# Exploring a nanobody interface on Arabidopsis BCAT1

A lone tryptophan sits among the charged and aliphatic side chains of one surface patch on mitochondrial branched-chain-amino-acid aminotransferase 1 (BCAT1) from Arabidopsis thaliana. This enzyme is the target, and the binder is a 117-residue nanobody.

Target sequence: KIWGFRMHGTKAAASVVEEHVSGAEREDEEYADVDWDNLGFSLVRTDFMFATKSCRDGNFEQGYLSRYGNIELNPAAGILNYGQGLIEGMKAYRGEDGRVLLFRPELNAMRMKIGAERMCMHSPSVHQFIEGVKQTVLANRRWVPPPGKGSLYLRPLLFGSGASLGVAAASEYTFLVFGSPVQNYFKEGTAALNLYVEEVIPRAYLGGTGGVKAISNYGPVLEVMRRAKSRGFSDVLYLDADTGKNIEEVSAANIFLVKGNTIVTPATSGTILGGITRKSIIEIALDLGYKVEERSVPVEELKEAEEVFCTGTAAGVASVGSITFKNTRTEYKVGDGIVTQQLRSILVGIQTGSIQDTKDWVLQIA

Starting nanobody: EVQLLESGGGEVQPGGSLRLSCAASGFTFSYYDISWYRQAPGKQREWVSTIYSGGYTNYAESVKGRFTISRDNAKNTLYLQMSSLRAEDTAVYYCAKWGEYLGFDYWGQGTLVTVKP

Computed backbone of the complex, before any changes:
Amino acid sequence: KIWGFRMHGTKAAASVVEEHVSGAEREDEEYADVDWDNLGFSLVRTDFMFATKSCRDGNFEQGYLSRYGNIELNPAAGILNYGQGLIEGMKAYRGEDGRVLLFRPELNAMRMKIGAERMCMHSPSVHQFIEGVKQTVLANRRWVPPPGKGSLYLRPLLFGSGASLGVAAASEYTFLVFGSPVQNYFKEGTAALNLYVEEVIPRAYLGGTGGVKAISNYGPVLEVMRRAKSRGFSDVLYLDADTGKNIEEVSAANIFLVKGNTIVTPATSGTILGGITRKSIIEIALDLGYKVEERSVPVEELKEAEEVFCTGTAAGVASVGSITFKNTRTEYKVGDGIVTQQLRSILVGIQTGSIQDTKDWVLQIA
Amino acid sequence: EVQLLESGGGEVQPGGSLRLSCAASGFTFSYYDISWYRQAPGKQREWVSTIYSGGYTNYAESVKGRFTISRDNAKNTLYLQMSSLRAEDTAVYYCAKWGEYLGFDYWGQGTLVTVKP
Repeated sequence: KIWGFRMHGTKAAASVVEEHVSGAEREDEEYADVDWDNLGFSLVRTDFMFATKSCRDGNFEQGYLSRYGNIELNPAAGILNYGQGLIEGMKAYRGEDGRVLLFRPELNAMRMKIGAERMCMHSPSVHQFIEGVKQTVLANRRWVPPPGKGSLYLRPLLFGSGASLGVAAASEYTFLVFGSPVQNYFKEGTAALNLYVEEVIPRAYLGGTGGVKAISNYGPVLEVMRRAKSRGFSDVLYLDADTGKNIEEVSAANIFLVKGNTIVTPATSGTILGGITRKSIIEIALDLGYKVEERSVPVEELKEAEEVFCTGTAAGVASVGSITFKNTRTEYKVGDGIVTQQLRSILVGIQTGSIQDTKDWVLQIA
Repeated sequence: EVQLLESGGGEVQPGGSLRLSCAASGFTFSYYDISWYRQAPGKQREWVSTIYSGGYTNYAESVKGRFTISRDNAKNTLYLQMSSLRAEDTAVYYCAKWGEYLGFDYWGQGTLVTVKP
């Protein structure tokens, strides 16, 4: 008789066992005691996080708020042993009129659901995802920066918390949402990025997980990024694994080229994350009368571009000042009066409520 | 499972009009960008038009001003209104759902449009 695995006597792989907070503590301050003028993209612990877990049938419980704190995991949790986990990234904005706004949160919810299918995970419904995010923002309302001083970055997080020694899908899943006030994703702040083209190590390949926001995608980029940064670059620009000839994306952002009245971005055909900012910028550009091409983009085309920019929830719309490929440095237009700035201004205006939202992209939560 | 079913093809004289439909099922239609493609005999499949989930539209230069893409999210249906048809528009027309992360294209079986000279 083999010493049996004790499935019933084992603690849950992840638990958030925290005191529930009365409403009085959350109501007393309009703003937390933060130096809003020196905010970067480093973790600032907020008051609360949202947590829920899957039931026996794969459905998620209603969930609850707890104080921000550590989580407890079984050593055999699927996330720890097999990397079964997904992240999302989204922001809450405070408008000049005092509203608190989310931008296209249903797209984040659906992206997590689709990623969960790829990773053989149960996921919260779109409604549960959005409700968890709303509760997190409302409970942390004092941590949403004043207008013009940044945003509350939100990290929905889904992972296999059930214990298993075999390579198998976890028996239990945990969904968490936490936030941190942020401003500058890159150390360059609002200055232009300088990218290095990585020719040897691809970010993704067909059949892998590069098209979903899997946690396991991000460990492998660390060495490549470290090497580029040690040489003074902001990040790397990856090429496709199949040919090594077409640009794909940077480590955590999509890329666009501006060529006159045409805006070009690599197509999302399974190896490029379908960015929500990318999607939104395409739609804004079309409304403004630009031609938009979503296609394979040969790396040599970088020399033909007038402007280059990156998009992501964390980075927003970030200008690229230069790209270095095979020891050749190409420089791009930056600053005011360029297409990149026009697109950035419109996107931010919609997100913060200063530009009318004619497409029902903004969800007001306060 | 994702299913796309085109209809509305047929024969038409030059300068005529047709309206193609694509009935979709097996996914949350309103969240996805949906496209029309076409393939003429002996040629590669070419992009015709895309309607984005946010409501914006984009067209290939060869059809701009003559074709109109639209969607009805309540009926899970994509449309292509074709007018001022030309002989070079003769092709099998496909609707396609592009998955941003799956690496798969989902295609219908196609509907034939023939513009007689």

All structures and binding effects here are computed estimates that still need testing at the bench. Residues are numbered sequentially along each chain, not by an antibody scheme. Each round mutates the best design so far, initially a nanobody with no reliable modelled position on BCAT1.

## Round 1

Q: How does the CDR3 variant with E100D and L102W fare against the starting nanobody?

A: It is predicted to fare equally poorly. Shortening the acid at position 100 and enlarging leucine to tryptophan leave the binder without a trustworthy placement, so there are no contacts to interpret. Neither mutation is kept.

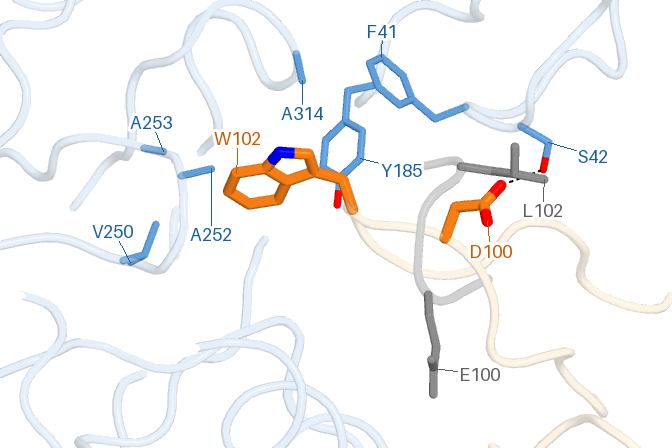
Binder mutations E100D and L102W (old side chains gray, new orange) appear with target F41, Y185 and V250 (blue), the old binder overlaid on the new pose. Each close-up shows one of several predicted models, with close polar atoms joined by dashes; only those that persist from model to model count as bonds in the text.

## Round 2

Q: What is the binding consequence of Y101S with L102W?

A: Predicted binding stays just as poor. In effect, the aromatic ring moves one step along CDR3, yet no convincing docking emerges. The starting design remains.

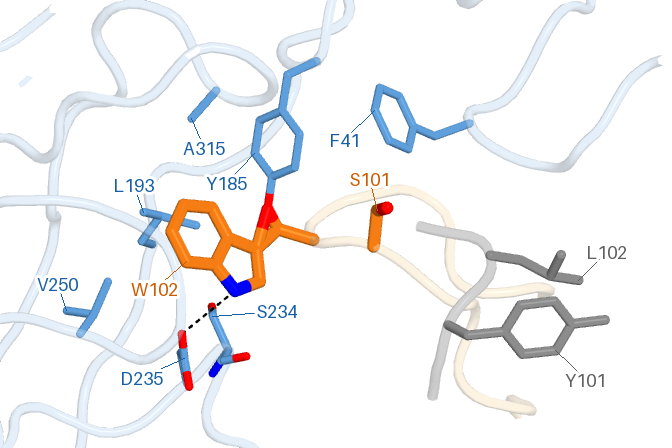
Binder Y101S and L102W appear with target F41, Y185 and L193, the old binder overlaid on the new pose.

## Round 3

Q: Is the variant with G99Y and G103Q going to bind worse?

A: No, it is expected to bind about equally poorly. Replacing two glycines adds side chains and should restrict CDR3, but the binder's position stays uncertain. Both mutations are dropped.

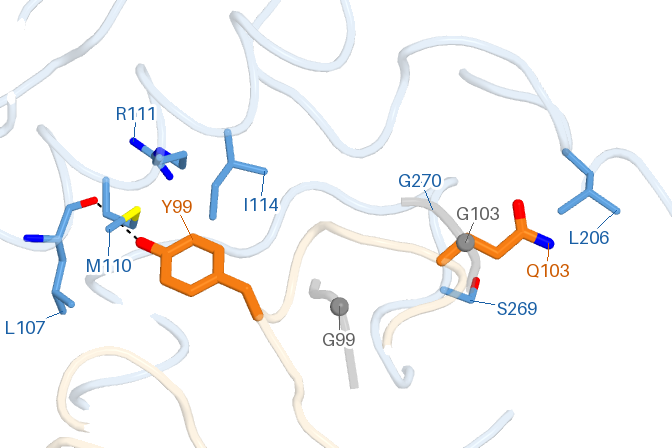
Binder G99Y and G103Q appear with target L107, M110, I114 and S269.

## Round 4

Q: True or false: Y56S, G99Y, E100D and L102W together boost affinity?

A: True, predicted affinity rises greatly, and all four carry forward. The binder now has a defined placement. In CDR2, its small, polar S56 hydrogen-bonds with target E283, D287 and K359 and rests against L286. In CDR3, W102 lies against target R118 and G207, while Y99 and D100 only graze target T268 and G270, respectively.

Serine may let CDR2 approach the target helix more closely than tyrosine allows. Y56S is the only mutation not tried earlier, but the CDR3 combination is also new, so it cannot take sole credit.

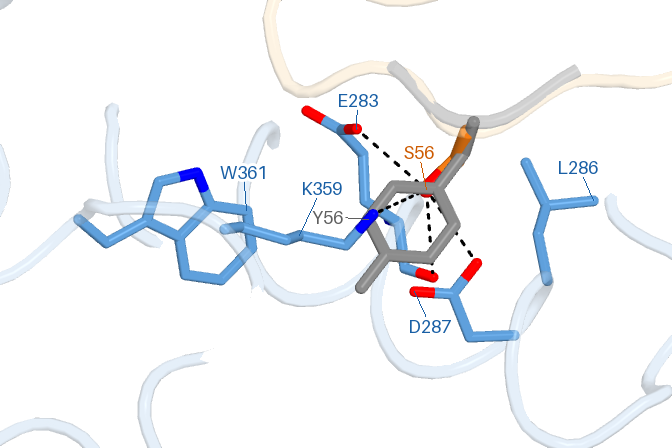
Binder Y56S appears with target E283, L286, D287, K359 and W361.

## Round 5

Q: Suppose K97A, W98S, Y101S, G103S and Y106H are introduced into CDR3. What happens to binding?

A: It is predicted to improve, and all five are kept. Binder Y101 leans on target I114, R118 and V212, whereas S101 merely brushes the target's T268–G270 loop. The other four new residues make no lasting contact.

The binder shifts, and its Y99 now nestles against target L107 and M110, hydrogen-bonding to the L107 backbone. Removing bulk may free the tyrosine ring to reach this nonpolar patch.

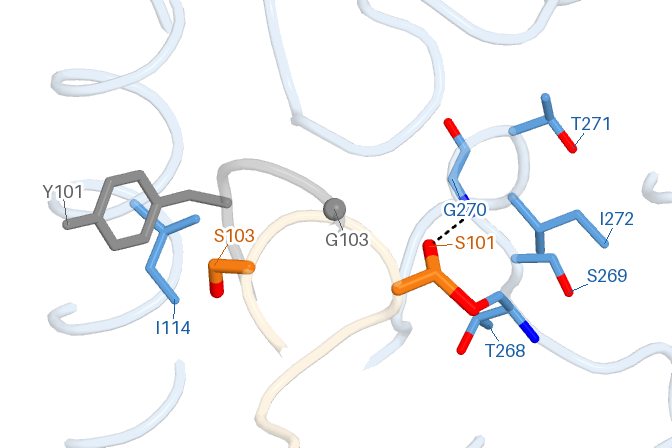
Binder Y101S and G103S appear with target I114, T268 and S269, the old binder overlaid on the new pose.

## Round 6

Q: How does the variant with S98G and S103E compare in affinity with the best design so far?

A: It comes out slightly ahead in the prediction, and both mutations stay. Binder position 98 has no stable contact before or after. The longer E103 skims target T268, S269, G270 and I272, but such light contact does not clearly explain the gain.

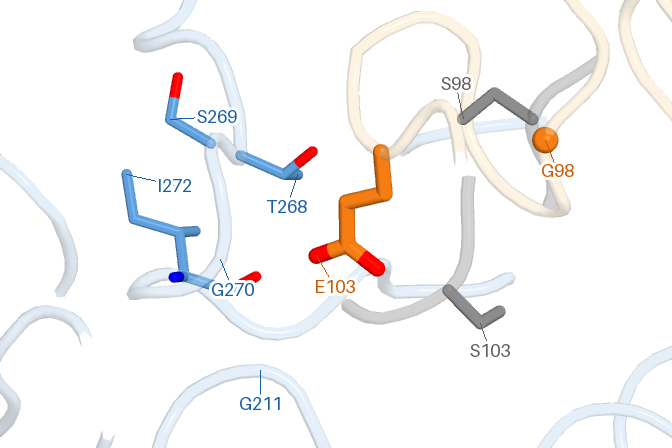
Binder S98G and S103E appear with target T268, S269 and I272, the old binder overlaid on the new pose.

## Round 7

Q: How does the variant with D100A and S101H fare?

A: About equally, by prediction, so it is set aside. Alanine gives up the salt bridge from binder D100 to target R278 but makes a backbone hydrogen bond to T268. Binder H101 keeps serine's hydrogen bond to target E294 and adds packing. Elsewhere, binder W102 gains contacts while S56 and Y99 each lose a hydrogen bond, so gains and losses may cancel.

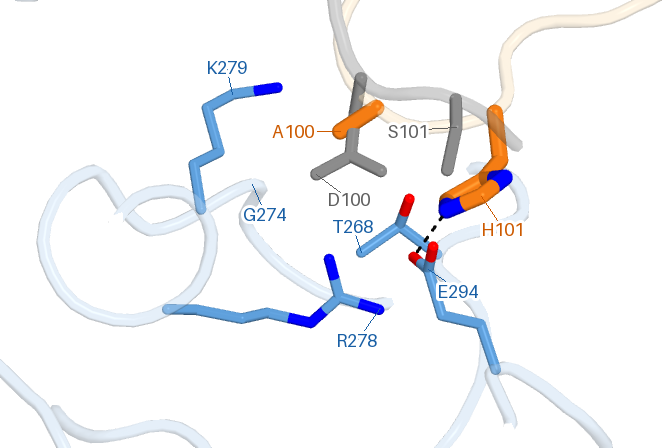
Binder D100A and S101H appear with target T268, R278 and E294.

## Round 8

Q: Can you summarise what E103Q and F104M do to binding?

A: Modelled binding is essentially unaltered, and neither is adopted. Binder Q103 grazes the target's T268–G270 loop much as glutamate does, suggesting that the charge matters little. Neither side chain at binder position 104 steadily engages BCAT1.

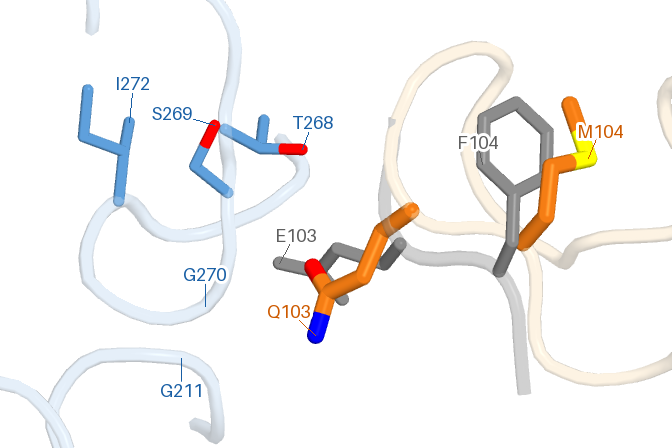
Binder E103Q and F104M appear with target T268, S269 and G270.

## Round 9

Q: Will the variant with A97T and E103Q bind worse?

A: No, it is expected to bind about equally, and it is not kept. Binder position 97 still lacks steady contact, while Q103 settles against target G270. Binder Y99 trades its hold on target L107 for a hydrogen bond to E117. Binder D33 loses its salt bridge to target K279 and sits near the like-charged E283, possibly offsetting the new contacts.

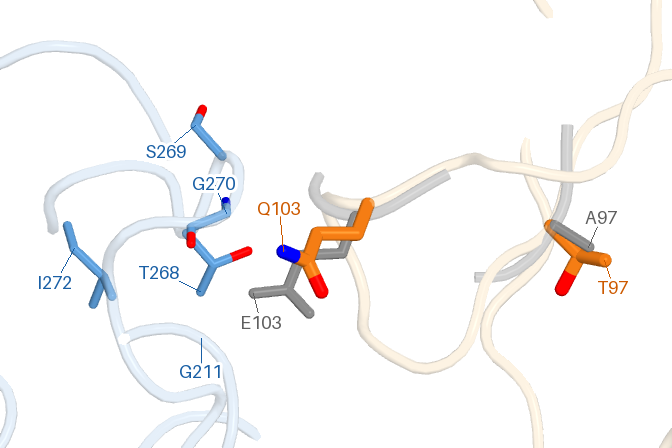
Binder A97T and E103Q appear with target S269, G270 and I272.

## Round 10

Q: True or false: D100N with E103Q raises affinity?

A: True, though computed affinity rises only slightly; both carry forward. Binder N100 stays against target T268 but lacks aspartate's salt bridge to R278, and binder Q103 remains peripheral. The contacts do not account for the gain, although they suggest that this bridge is dispensable.

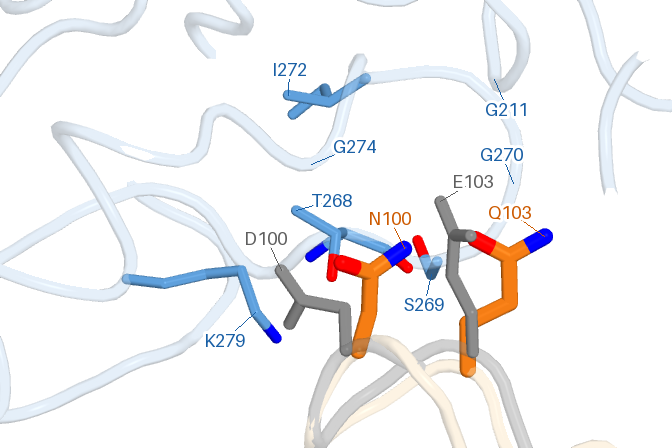
Binder D100N and E103Q appear with target T268, G270 and K279.

## Round 11

Q: Suppose the binder receives S53K, G54H, S56R and W102Y. What happens?

A: Binding is predicted to weaken sharply, so the set is discarded. Beforehand, binder S53 hydrogen-bonds to target R104, binder G54 and S56 bond to target E283 and K359, and binder W102 meets target A267 and E294. Afterwards, no reliable placement remains.

Larger side chains probably crowd the close-fitting CDR2, and target R104 and K359 may repel the added positive charges. The effect of W102Y cannot be separated out.

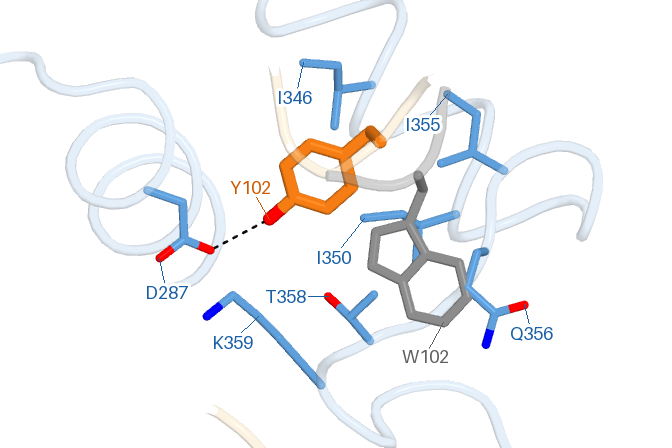
Binder W102Y appears with target D287, I355 and K359, the old binder overlaid on the new pose.

## Round 12

Q: How does the variant with Y31R, D33Y and Y99E compare with the best design so far?

A: It falls far short in predicted affinity and is rejected. In the parent's CDR1, Y31 rests on target E106, M110 and V126, and binder D33 pairs with target K279. Binder Y99 fits among target L107, M110, R111, I114 and K279.

The variant has no dependable docking. Putting charges in place of two well-packed rings while removing a salt bridge plausibly explains this, but no single mutation can be blamed.

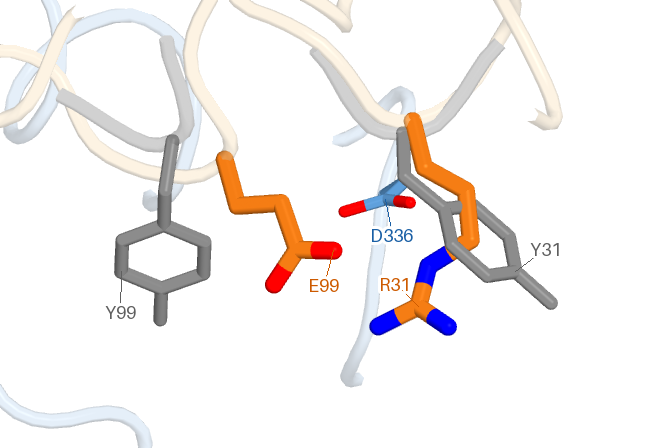
Binder Y31R and Y99E appear with target D336, the old binder overlaid on the new pose.

## Round 13

Q: How does the variant with K64E, N100D, S101R and F104V fare?

A: It is predicted to fare better, and all four are retained. Binder R101 replaces serine's hydrogen bond to target E294 with a salt bridge, and the restored binder D100 hydrogen-bonds to target T268. Binder Y99 moves its hydrogen bond from the backbone of target L107 to that of G274.

The binder's framework E64 and CDR3 V104 make no persistent contact. The new charge pair is a plausible contributor, though it is not tested alone.

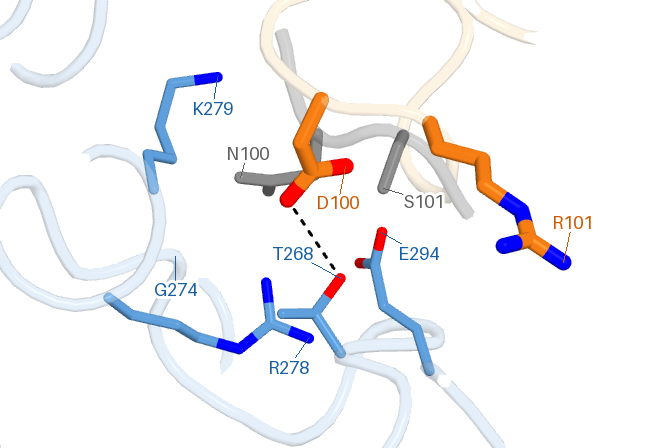
Binder N100D and S101R appear with target T268, R278 and E294.

## Round 14

Q: In brief, what do Y99W and V104T mean for binding?

A: Predicted binding hardly changes, so neither is kept. Binder W99 preserves tyrosine's contacts and also reaches target I276, suggesting room for either ring, while binder T104 stays unengaged. Binder D100 regains its bridge to target R278, and binder Q103 hydrogen-bonds to target T268. Extra contacts evidently need not make a better design.

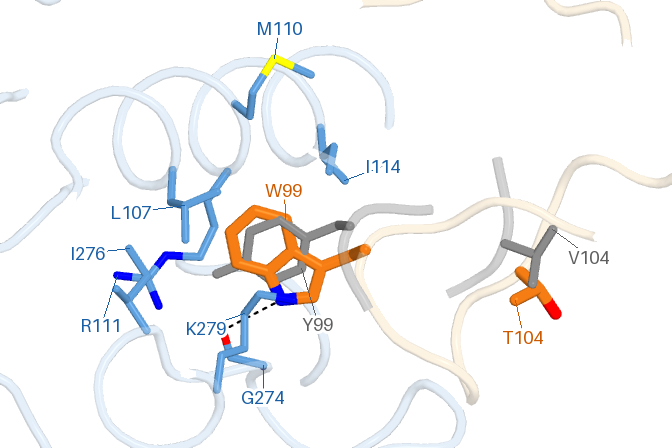
Binder Y99W and V104T appear with target L107, M110, I114 and I276.

## Round 15

Q: Is the variant with Y52K and R101H going to bind better or worse?

A: Far worse, according to the prediction, and it is dropped. In CDR2, Y52 lies across target I282, E283 and L286 and hydrogen-bonds to E294. Lysine forms a salt bridge with E294 but abandons I282 and L286, while binder H101 loses arginine's bridge.

Binder G55 and S56 also lose backbone bonds to target E283, and binder Y31 leaves target M110. The new charge pair apparently cannot repay these combined losses.

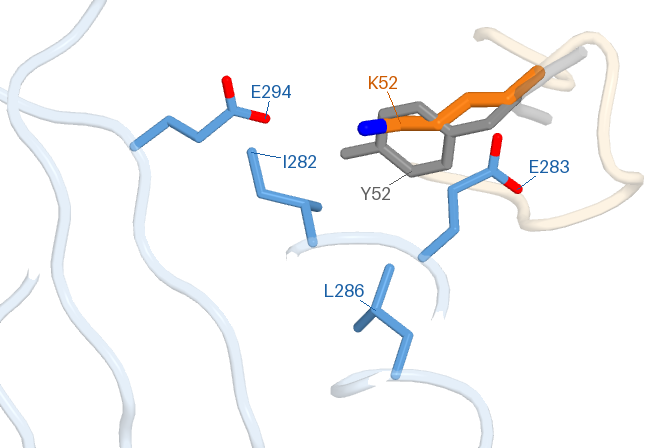
Binder Y52K appears with target I282, E283, L286 and E294.

## What BCAT1 asks of a binder

The best design overall comes from round 13 and is predicted to bind far better than the start, with a confidently modelled interface. It carries Y56S, K64E, K97A, W98G, G99Y, E100D, Y101R, L102W, G103Q, F104V and Y106H.

Final sequence: EVQLLESGGGEVQPGGSLRLSCAASGFTFSYYDISWYRQAPGKQREWVSTIYSGGSTNYAESVEGRFTISRDNAKNTLYLQMSSLRAEDTAVYYCAAGYDRWQVDHWGQGTLVTVKP

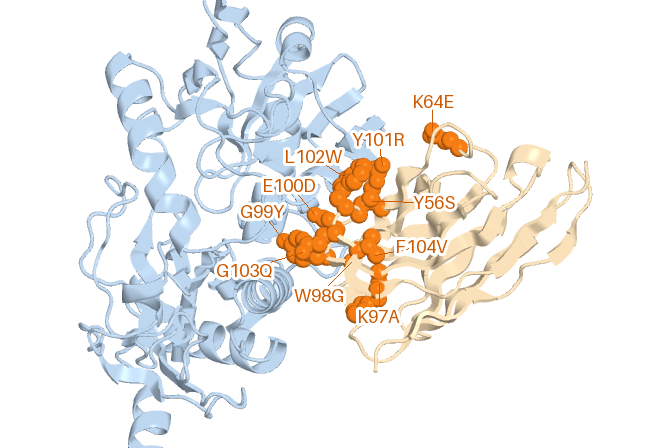
The final complex shows the target in pale blue and the binder in pale orange, with side chains changed from the start as orange spheres.

Because the mutations come in groups, individual preferences are inferences. The predictions favor a compact CDR2, with serines and glycines at binder positions 53–56 hydrogen-bonding around target E283. They favor aromatic rings at binder position 99 against target L107, M110 and I114, at 31 beside target M110, and at 52 over target I282 and L286. They also favor complementary charges: binder D33 for target K279, and binder R101, alongside W102, for target E294.

Binder positions 100, 103 and 104 appear tolerant of change. The predictions argue against crowding CDR2 with large basic residues, replacing the packed tyrosines with charged side chains, or removing the partners of target K279 and E294.